# Mutating a minibinder against pseudoazurin

The target is pseudoazurin from Gammaproteobacteria.

Target sequence: MDNIKILALSLCLLLTTNINAAEHQIKMLSSNKGEMMVFDPPVLRINPGDTVKWTNANPGHNSVSINEMIPAGATAWNGQMNEEISVKFDVEGTYGYKCTPHYILGMVGLIIVGDESVNLEQAKSFALKEEAKFATNKTRFSDYFSSIK

Starting minibinder sequence: SELEDMARMIRKAIEHLRERLRRKSRRRSRERRRQDRKIFRSLDELEEAVIRVQRKMESSPDEMSEEEEEEIQRQLDKLLDKLSALFEAAEQ

Backbone model:
């Protein structure tokens, strides 16, 4: 094996170890572009191993996973009010979450980790039953699931 | 403003919950309907509180300081927490 092949293999290994995970942000907003009580982005695709941090663009929000809308074996999260919680996502699938006090208003979001199909049908079925209870923004889950291809 | 929009959303949500609870209460036991009447009274008090916040905003719409807006935001957040709890109680 010549020195150029050994150097190329070593460089590839260094690059892969340095780019294993990304960090993403989701803003928690009372208003954005004419919509009230939103996460931005409301639907986020990430890779297994990535981290998501929810940031307070406006006060009065949290992020809490919806147990019926996360894949089996995934770790649930329960951010305190105004907490800028960070969560690492290792399990593939569809993840639904909410802002607790604004759930009745339709403040919800989706995170897709790798293959959404792992639990997409179960998550969607539960979400559609829940959005029927929303007082405002009554089609948010439907709209967000429609944006997934 | 965003605060005015939030107050309007809370009132819409209160009315939505009244309608939803009214329908559910007709199918409930007498004991549960007594609890539902307490929830209806709490929703009325909550709406009165939201109306008071709306009047506060209307009296000084162009002169509210950042500190006054933060106080209004805190009041509305507190009312939403109460509404969320009433929504859960109504769904039981």
């Amino acid at each position: 094996m010549d020195n150029i092949k050994i150097l190329a293999l070593s460089l590839c290994l260094l690059l892969t170890t340095n780019i294993n995970a990304a960090e993403h942000q989701i803003k928690m907003l009372s208003s954005n572009k004419g919509e009230m009580m939103v996460f931005d982005p409301p639907v986020l695709r990430i890779n297994p191993g990535d981290t998501v941090k929810w940031t307070n663009a406006n006060p009065g929000h949290n992020s809490v996973s919806i147990n019926e809308m996360i894949p089996a074996g995934a770790t649930a999260w329960n951010g305190q009010m105004n907490e800028e919680i960070s969560v690492k996502f290792d399990v593939e699938g569809t993840y639904g979450y909410k802002c607790t006090p604004h759930y009745i208003l339709g403040m919800v979001g989706l995170i897709i980790v790798g293959d959404e199909s792992v639990n997409l049908e179960q998550a969607k079925s539960f979400a559609l039953k829940e959005e029927a209870k929303f007082a405002t923004n009554k089609t948010r889950f439907s709209d967000y699931f429609s944006s997934i291809k | 403003s965003e605060l005015e929009d939030m107050a309007r959303m809370i009132r819409k949500a209160i009315e939505h919950l009244r309608e939803r609870l009214r329908r559910k209460s007709r199918r409930r036991s007498r004991e549960r309907r007594r609890q539902d009447r307490k929830i209806f009274r709490s929703l009325d008090e909550l709406e009165e509180a939201v109306i008071r916040v709306q009047r506060k905003m209307e009296s000084s719409p162009d002169e509210m300081s950042e500190e006054e807006e933060e106080e209004i935001q805190r009041q509305l957040d507190k009312l939403l927490d109460k509404l969320s709890a009433l929504f859960e109680a109504a769904e039981q």

All structures and binding outcomes described here are computed predictions, not measurements.

## Trial 1: H16I

The H16I variant may well bind the target far less tightly than the parent sequence, here the starting design. H16, in binder helix 1, hydrogen-bonds to the backbone of target K133 and rests against target F134 and A135. With isoleucine, the model cannot place the binder reliably. A branched aliphatic side chain probably substitutes poorly for a flat ring on this stretch of the target.

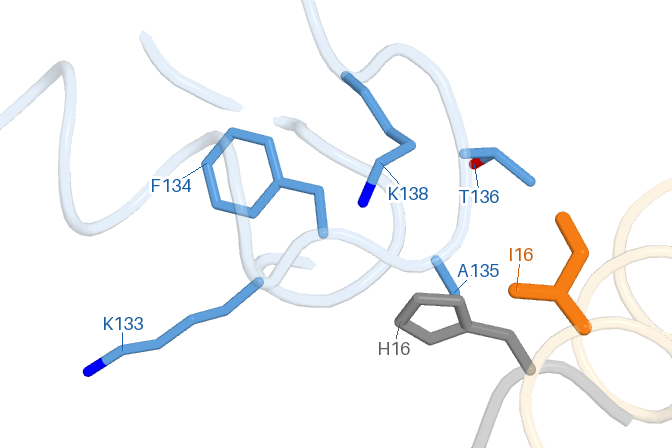
H16I beside target K133, F134, A135, T136 and K138, with the old side chain gray, the new one orange and target residues blue. Throughout, dashed lines are the polar contacts of just the one model drawn; the description keeps to bonds found in a majority of the models.

## Trial 2: A13V

A13V appears highly detrimental to predicted binding. A13, in binder helix 1, only grazes target L105 and A135, and the valine variant has no dependable bound arrangement. Such light contact need not mean spare room: two extra methyl groups may keep the helix from settling against the target.

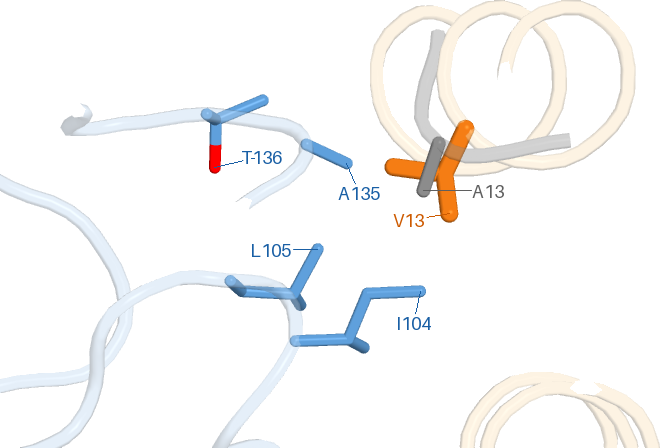
A13V with target I104, L105, A135 and T136.

## Trial 3: L80Y

L80Y yields a binder predicted to grip the target far less firmly than the parent sequence. L80, in binder helix 3, lies against target H102 and L105. The tyrosine variant cannot be positioned with confidence, so its contacts are unknown. One plausible liability is the hydroxyl group, which is costly to bury without a hydrogen-bonding partner.

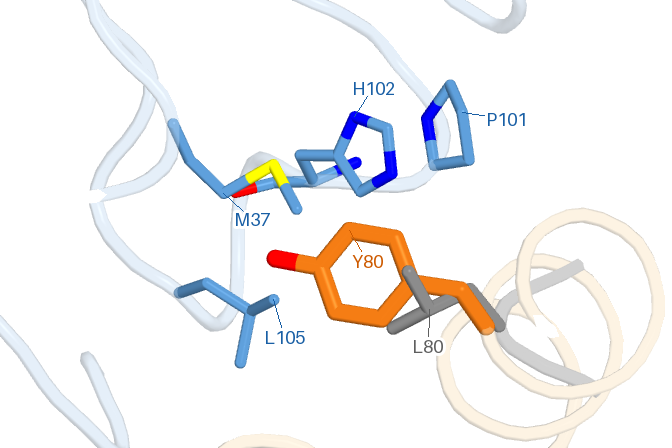
L80Y, overlaid on the parent's pose, with target M37, P101, H102 and L105.

## Trial 4: R20K

When R20K is modeled, the complex is destabilized. R20, in binder helix 1, leans on target K133, whereas lysine leaves the binding geometry uncertain. The mutation preserves the positive charge, so the difference may lie in arginine's longer reach or its broad guanidinium group.

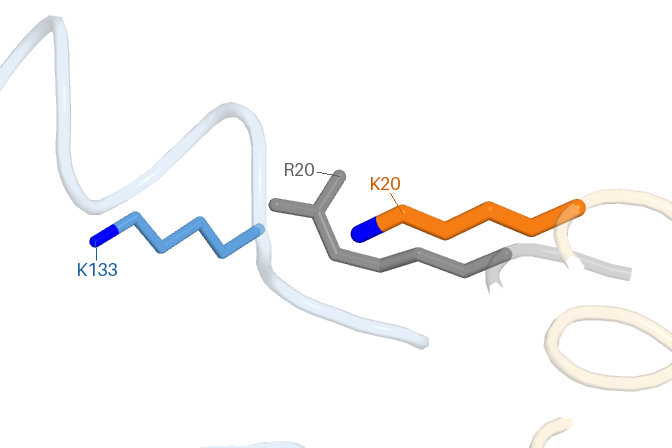
R20K with target K133.

## Trial 5: F87L

The binder bearing F87L is expected to stick to the target worse than the parent sequence. F87, in binder helix 3, covers target I104 and K133, and with leucine no convincing pose emerges. Leucine is also hydrophobic, but it may be too small to span both residues as the phenyl ring does.

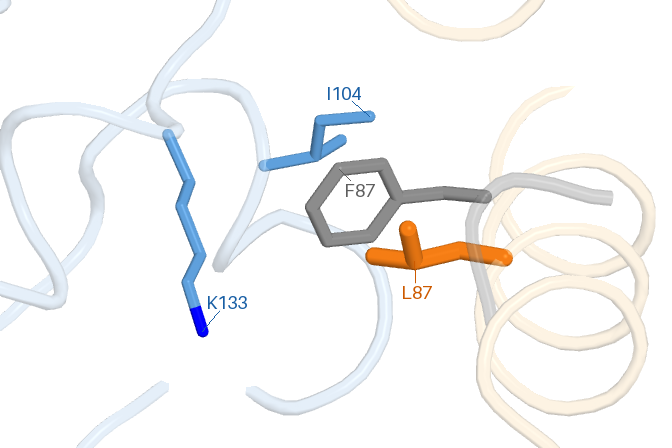
F87L with target I104 and K133.

## Trial 6: D77S

For this binder, D77S hinders predicted binding. D77, in binder helix 3, just brushes the target loop at P59 and G60. Serine makes no consistent contact, and binder R20 also loses touch with target K133. So marginal a contact does not readily explain the result. The parent sequence is still the starting design.

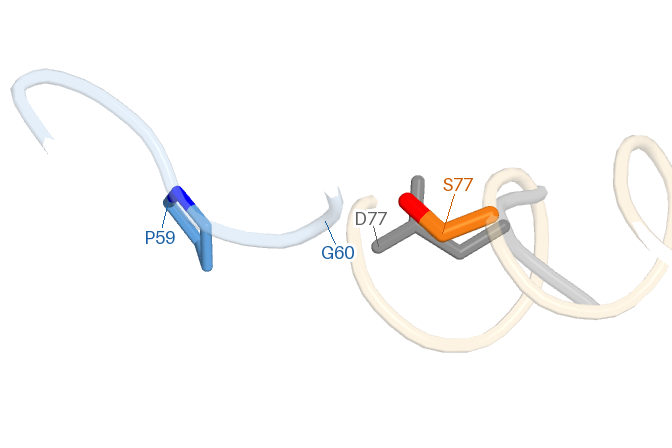
D77S with target P59 and G60.

## Trial 7: H16F

The H16F variant may well bind the target far more tightly than the parent sequence. In binder helix 1, phenylalanine gives up histidine's hydrogen bond to the backbone of target K133 and instead lies against target K133, F134 and A135. Binder R20 loses its contact with target K133, yet the design improves.

Read alongside H16I, this suggests that the site favors a flat ring and can do without the hydrogen bond. The H16F variant becomes the parent sequence.

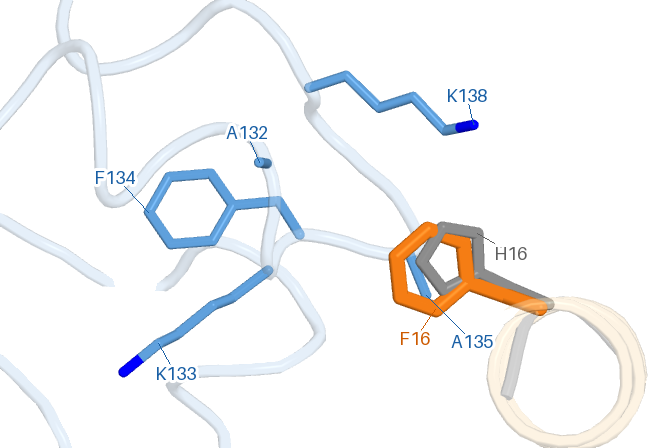
H16F with target A132, K133, F134, A135 and K138.

## Trial 8: F87Q

F87Q appears detrimental to binding in the model. Glutamine, in binder helix 3, keeps the contact with target I104 and replaces the ring's packing against target K133 with a hydrogen bond to that residue's backbone. The new bond apparently does not repay the loss of nonpolar surface.

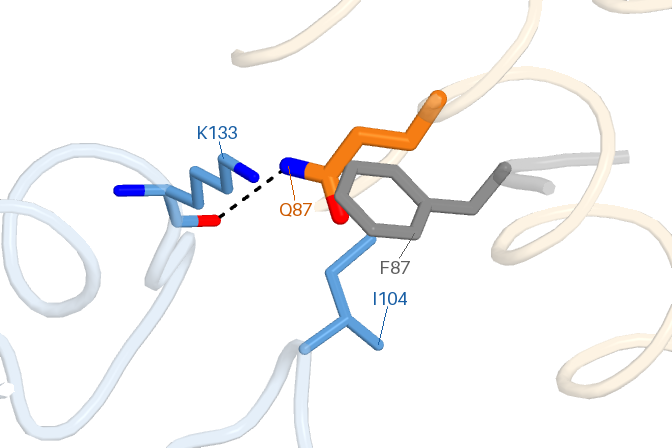
F87Q with target I104 and K133.

## Trial 9: F87W

F87W yields a binder computed to hold the target less firmly than the parent sequence. Tryptophan retains target I104 and reaches target Y103, but leaves target K133. Elsewhere, binder K12 loses contact with target T136. The larger ring seems to sit differently, so this helix 3 position probably depends on shape as well as aromatic character.

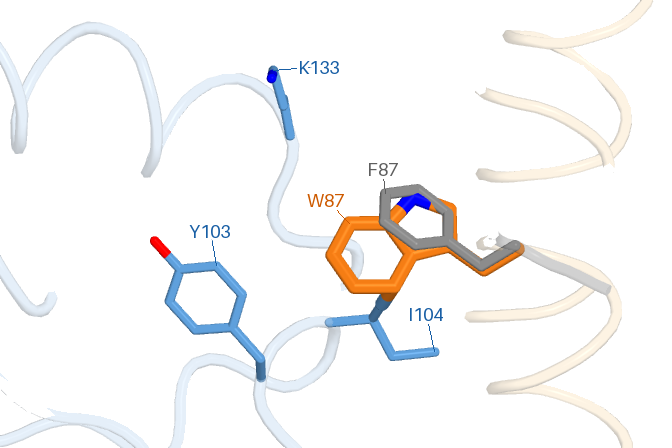
F87W with target Y103, I104 and K133.

## Trial 10: E2L

When E2L is modeled, the complex is strongly destabilized. E2, at the start of binder helix 1, touches target S31, while leucine lies against target S30 and M36 instead. Binder F16 gains a contact with target K138, and binder K12 loses its contact with target T136.

These distant changes suggest that the helix shifts. A polar side chain may suit this serine-bearing loop better, although the contacts alone do not account for so large a penalty.

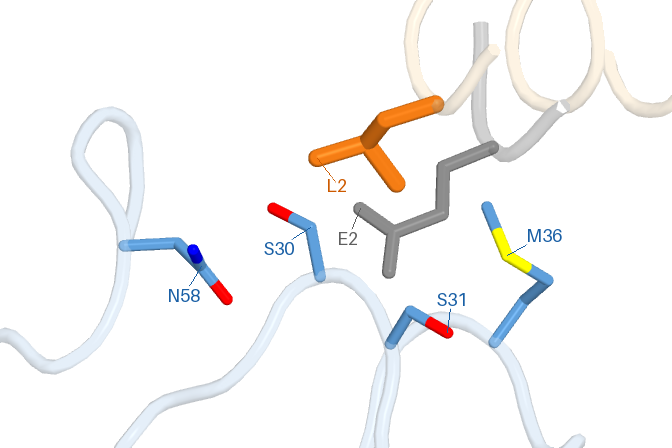
E2L with target S30, S31, M36 and N58.

## Trial 11: L80F

The binder bearing L80F is predicted to stick to the target far better than the parent sequence. Phenylalanine, in binder helix 3, preserves leucine's contacts with target H102 and L105 and extends to target M37, whose flexible, nonpolar side chain suits an aromatic partner. Elsewhere, binder M9 also reaches target M37, binder Q73 meets target P59, and binder R20 returns to target K133.

The ring probably fills the site more completely, helping both helices to seat. The parent sequence now carries H16F/L80F.

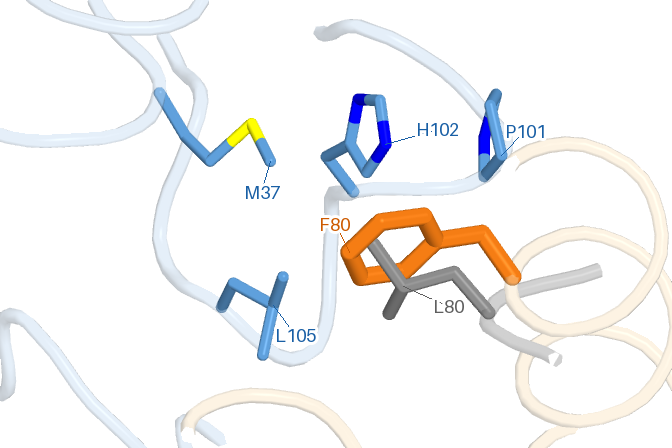
L80F with target M37, P101, H102 and L105.

## Trial 12: F80Y

For this binder, F80Y greatly hinders predicted binding. F80 nestles among target M37, H102 and L105, but tyrosine again leaves the model without a reliable pose. The two side chains differ only by a hydroxyl group, which strengthens the inference from trial 3: the site accepts a ring but seems to lack room, or a partner, for a polar tip.

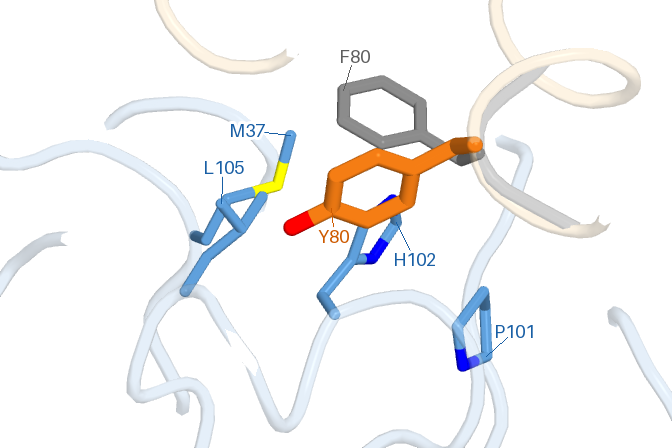
F80Y, overlaid on the parent's pose, with target M37, P101, H102 and L105.

## Trial 13: F16L

The F16L variant may well bind the target far less tightly than the parent sequence. F16 spreads across target K133, F134 and A135, whereas the leucine variant has no well-defined placement. Both aliphatic residues tried at this helix 1 position fare worse than the rings they replace, so hydrophobicity alone seems insufficient.

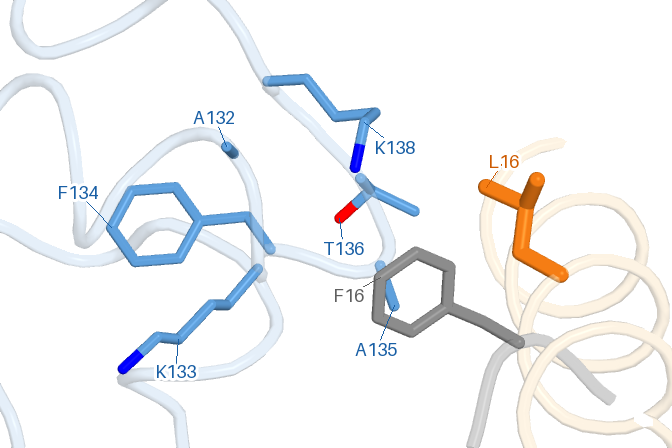
F16L with target A132, K133, F134, A135, T136 and K138.

## Trial 14: A13L

A13L appears severely detrimental to computed binding. In the parent sequence, binder A13 makes only glancing contact with target I104, L105 and A135. With leucine, as with valine, the model finds no trustworthy complex. The likely reason is that helix 1 approaches the target too closely here for much more than a methyl group.

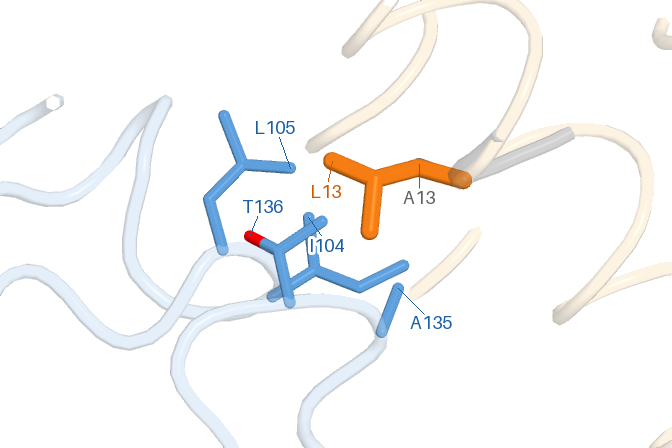
A13L, overlaid on the parent's pose, with target I104, L105, A135 and T136.

## Trial 15: S84K

S84K yields a binder expected to grip the target much less firmly than the parent sequence. S84, in binder helix 3, hydrogen-bonds to the backbone of target T100 and sits against target P101. The lysine variant's position is unresolved. A long, charged side chain probably cannot fit this close approach or reproduce serine's short-range bond.

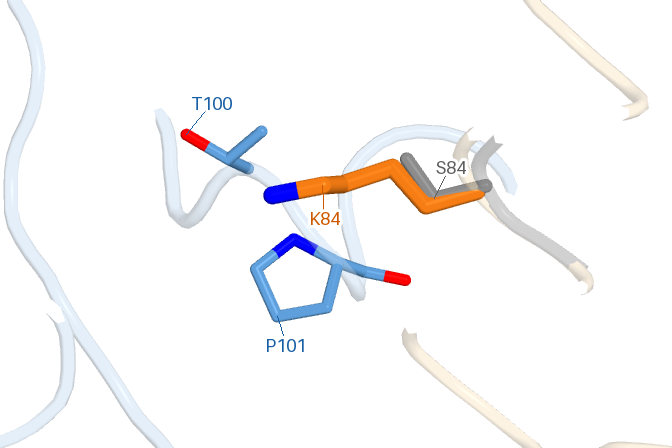
S84K, overlaid on the parent's pose, with target T100 and P101.

## Trial 16: E2Q

When E2Q is modeled, the complex is essentially unaffected. In the parent sequence, binder E2 touches target S30 and S31, and glutamine keeps both contacts. The negative charge therefore seems dispensable, while the contrast with E2L points to a preference for a polar side chain. The parent sequence retains E2.

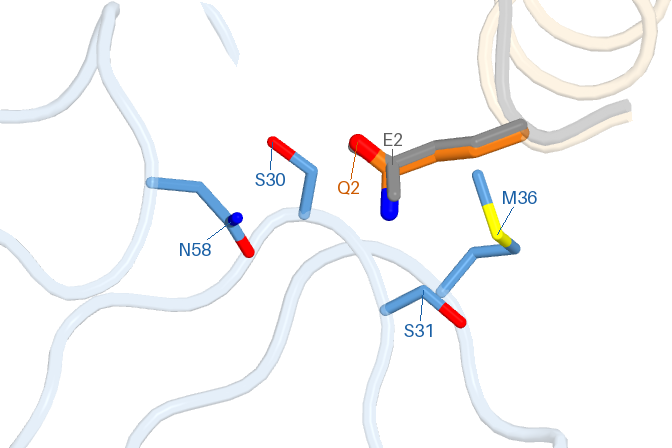
E2Q with target S30, S31, M36 and N58.

## Trial 17: R20D

The binder bearing R20D is predicted to stick to the target worse than the parent sequence. Binder R20 rests against target K133, but aspartate forms no lasting contact. Although an acid might be expected to attract that lysine, aspartate is probably too short to reach it. Together with R20K, this suggests that reach and shape matter more here than the sign of the charge.

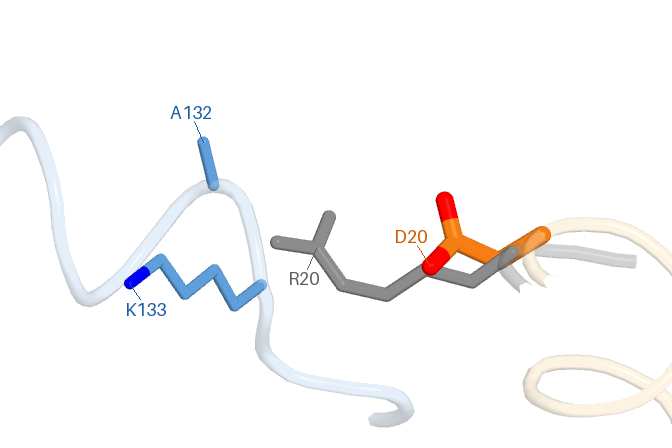
R20D with target A132 and K133.

## The resulting design

The best design overall is H16F/L80F, which has a confidently modeled interface and is predicted to bind far better than the starting design.

Final sequence: SELEDMARMIRKAIEFLRERLRRKSRRRSRERRRQDRKIFRSLDELEEAVIRVQRKMESSPDEMSEEEEEEIQRQLDKLFDKLSALFEAAEQ

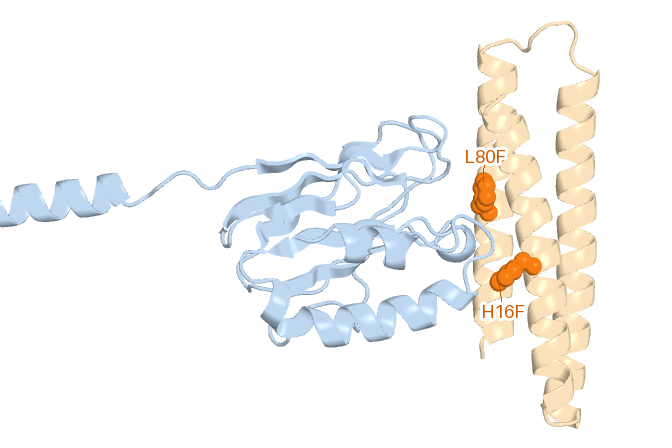
The whole final complex, with the target pale blue, the binder pale orange and the side chains that differ from the start as orange spheres.

## What the target wants from a binder

The predictions favor three phenylalanines on the binder's first and third helices. F16 lies along target K133, F134 and A135, F80 fits among target M37, H102 and L105, and F87 spans target I104 and K133. The substitutions to avoid are branched aliphatic residues at 16, tyrosine at 80, and leucine, glutamine or tryptophan at 87.

Where the helices approach the target closely, the predictions favor small residues: alanine at binder position 13, and serine at 84 to bond with the backbone of target T100. Around the edge, they favor glutamate or glutamine over leucine at binder position 2, arginine at 20 and, for less clear reasons, aspartate at 77.

Other binder residues complete the modeled interface, although no trial tests them. D5 touches target M36, M6 touches target M37, and M9 reaches both, along with target L105 and T136. Q73 meets target P59, L83 meets target I104, and E91 forms a salt bridge with target K133. Overall, the predictions favor well-fitted rings on the target's nonpolar surface, with no added bulk at the tight spots between them.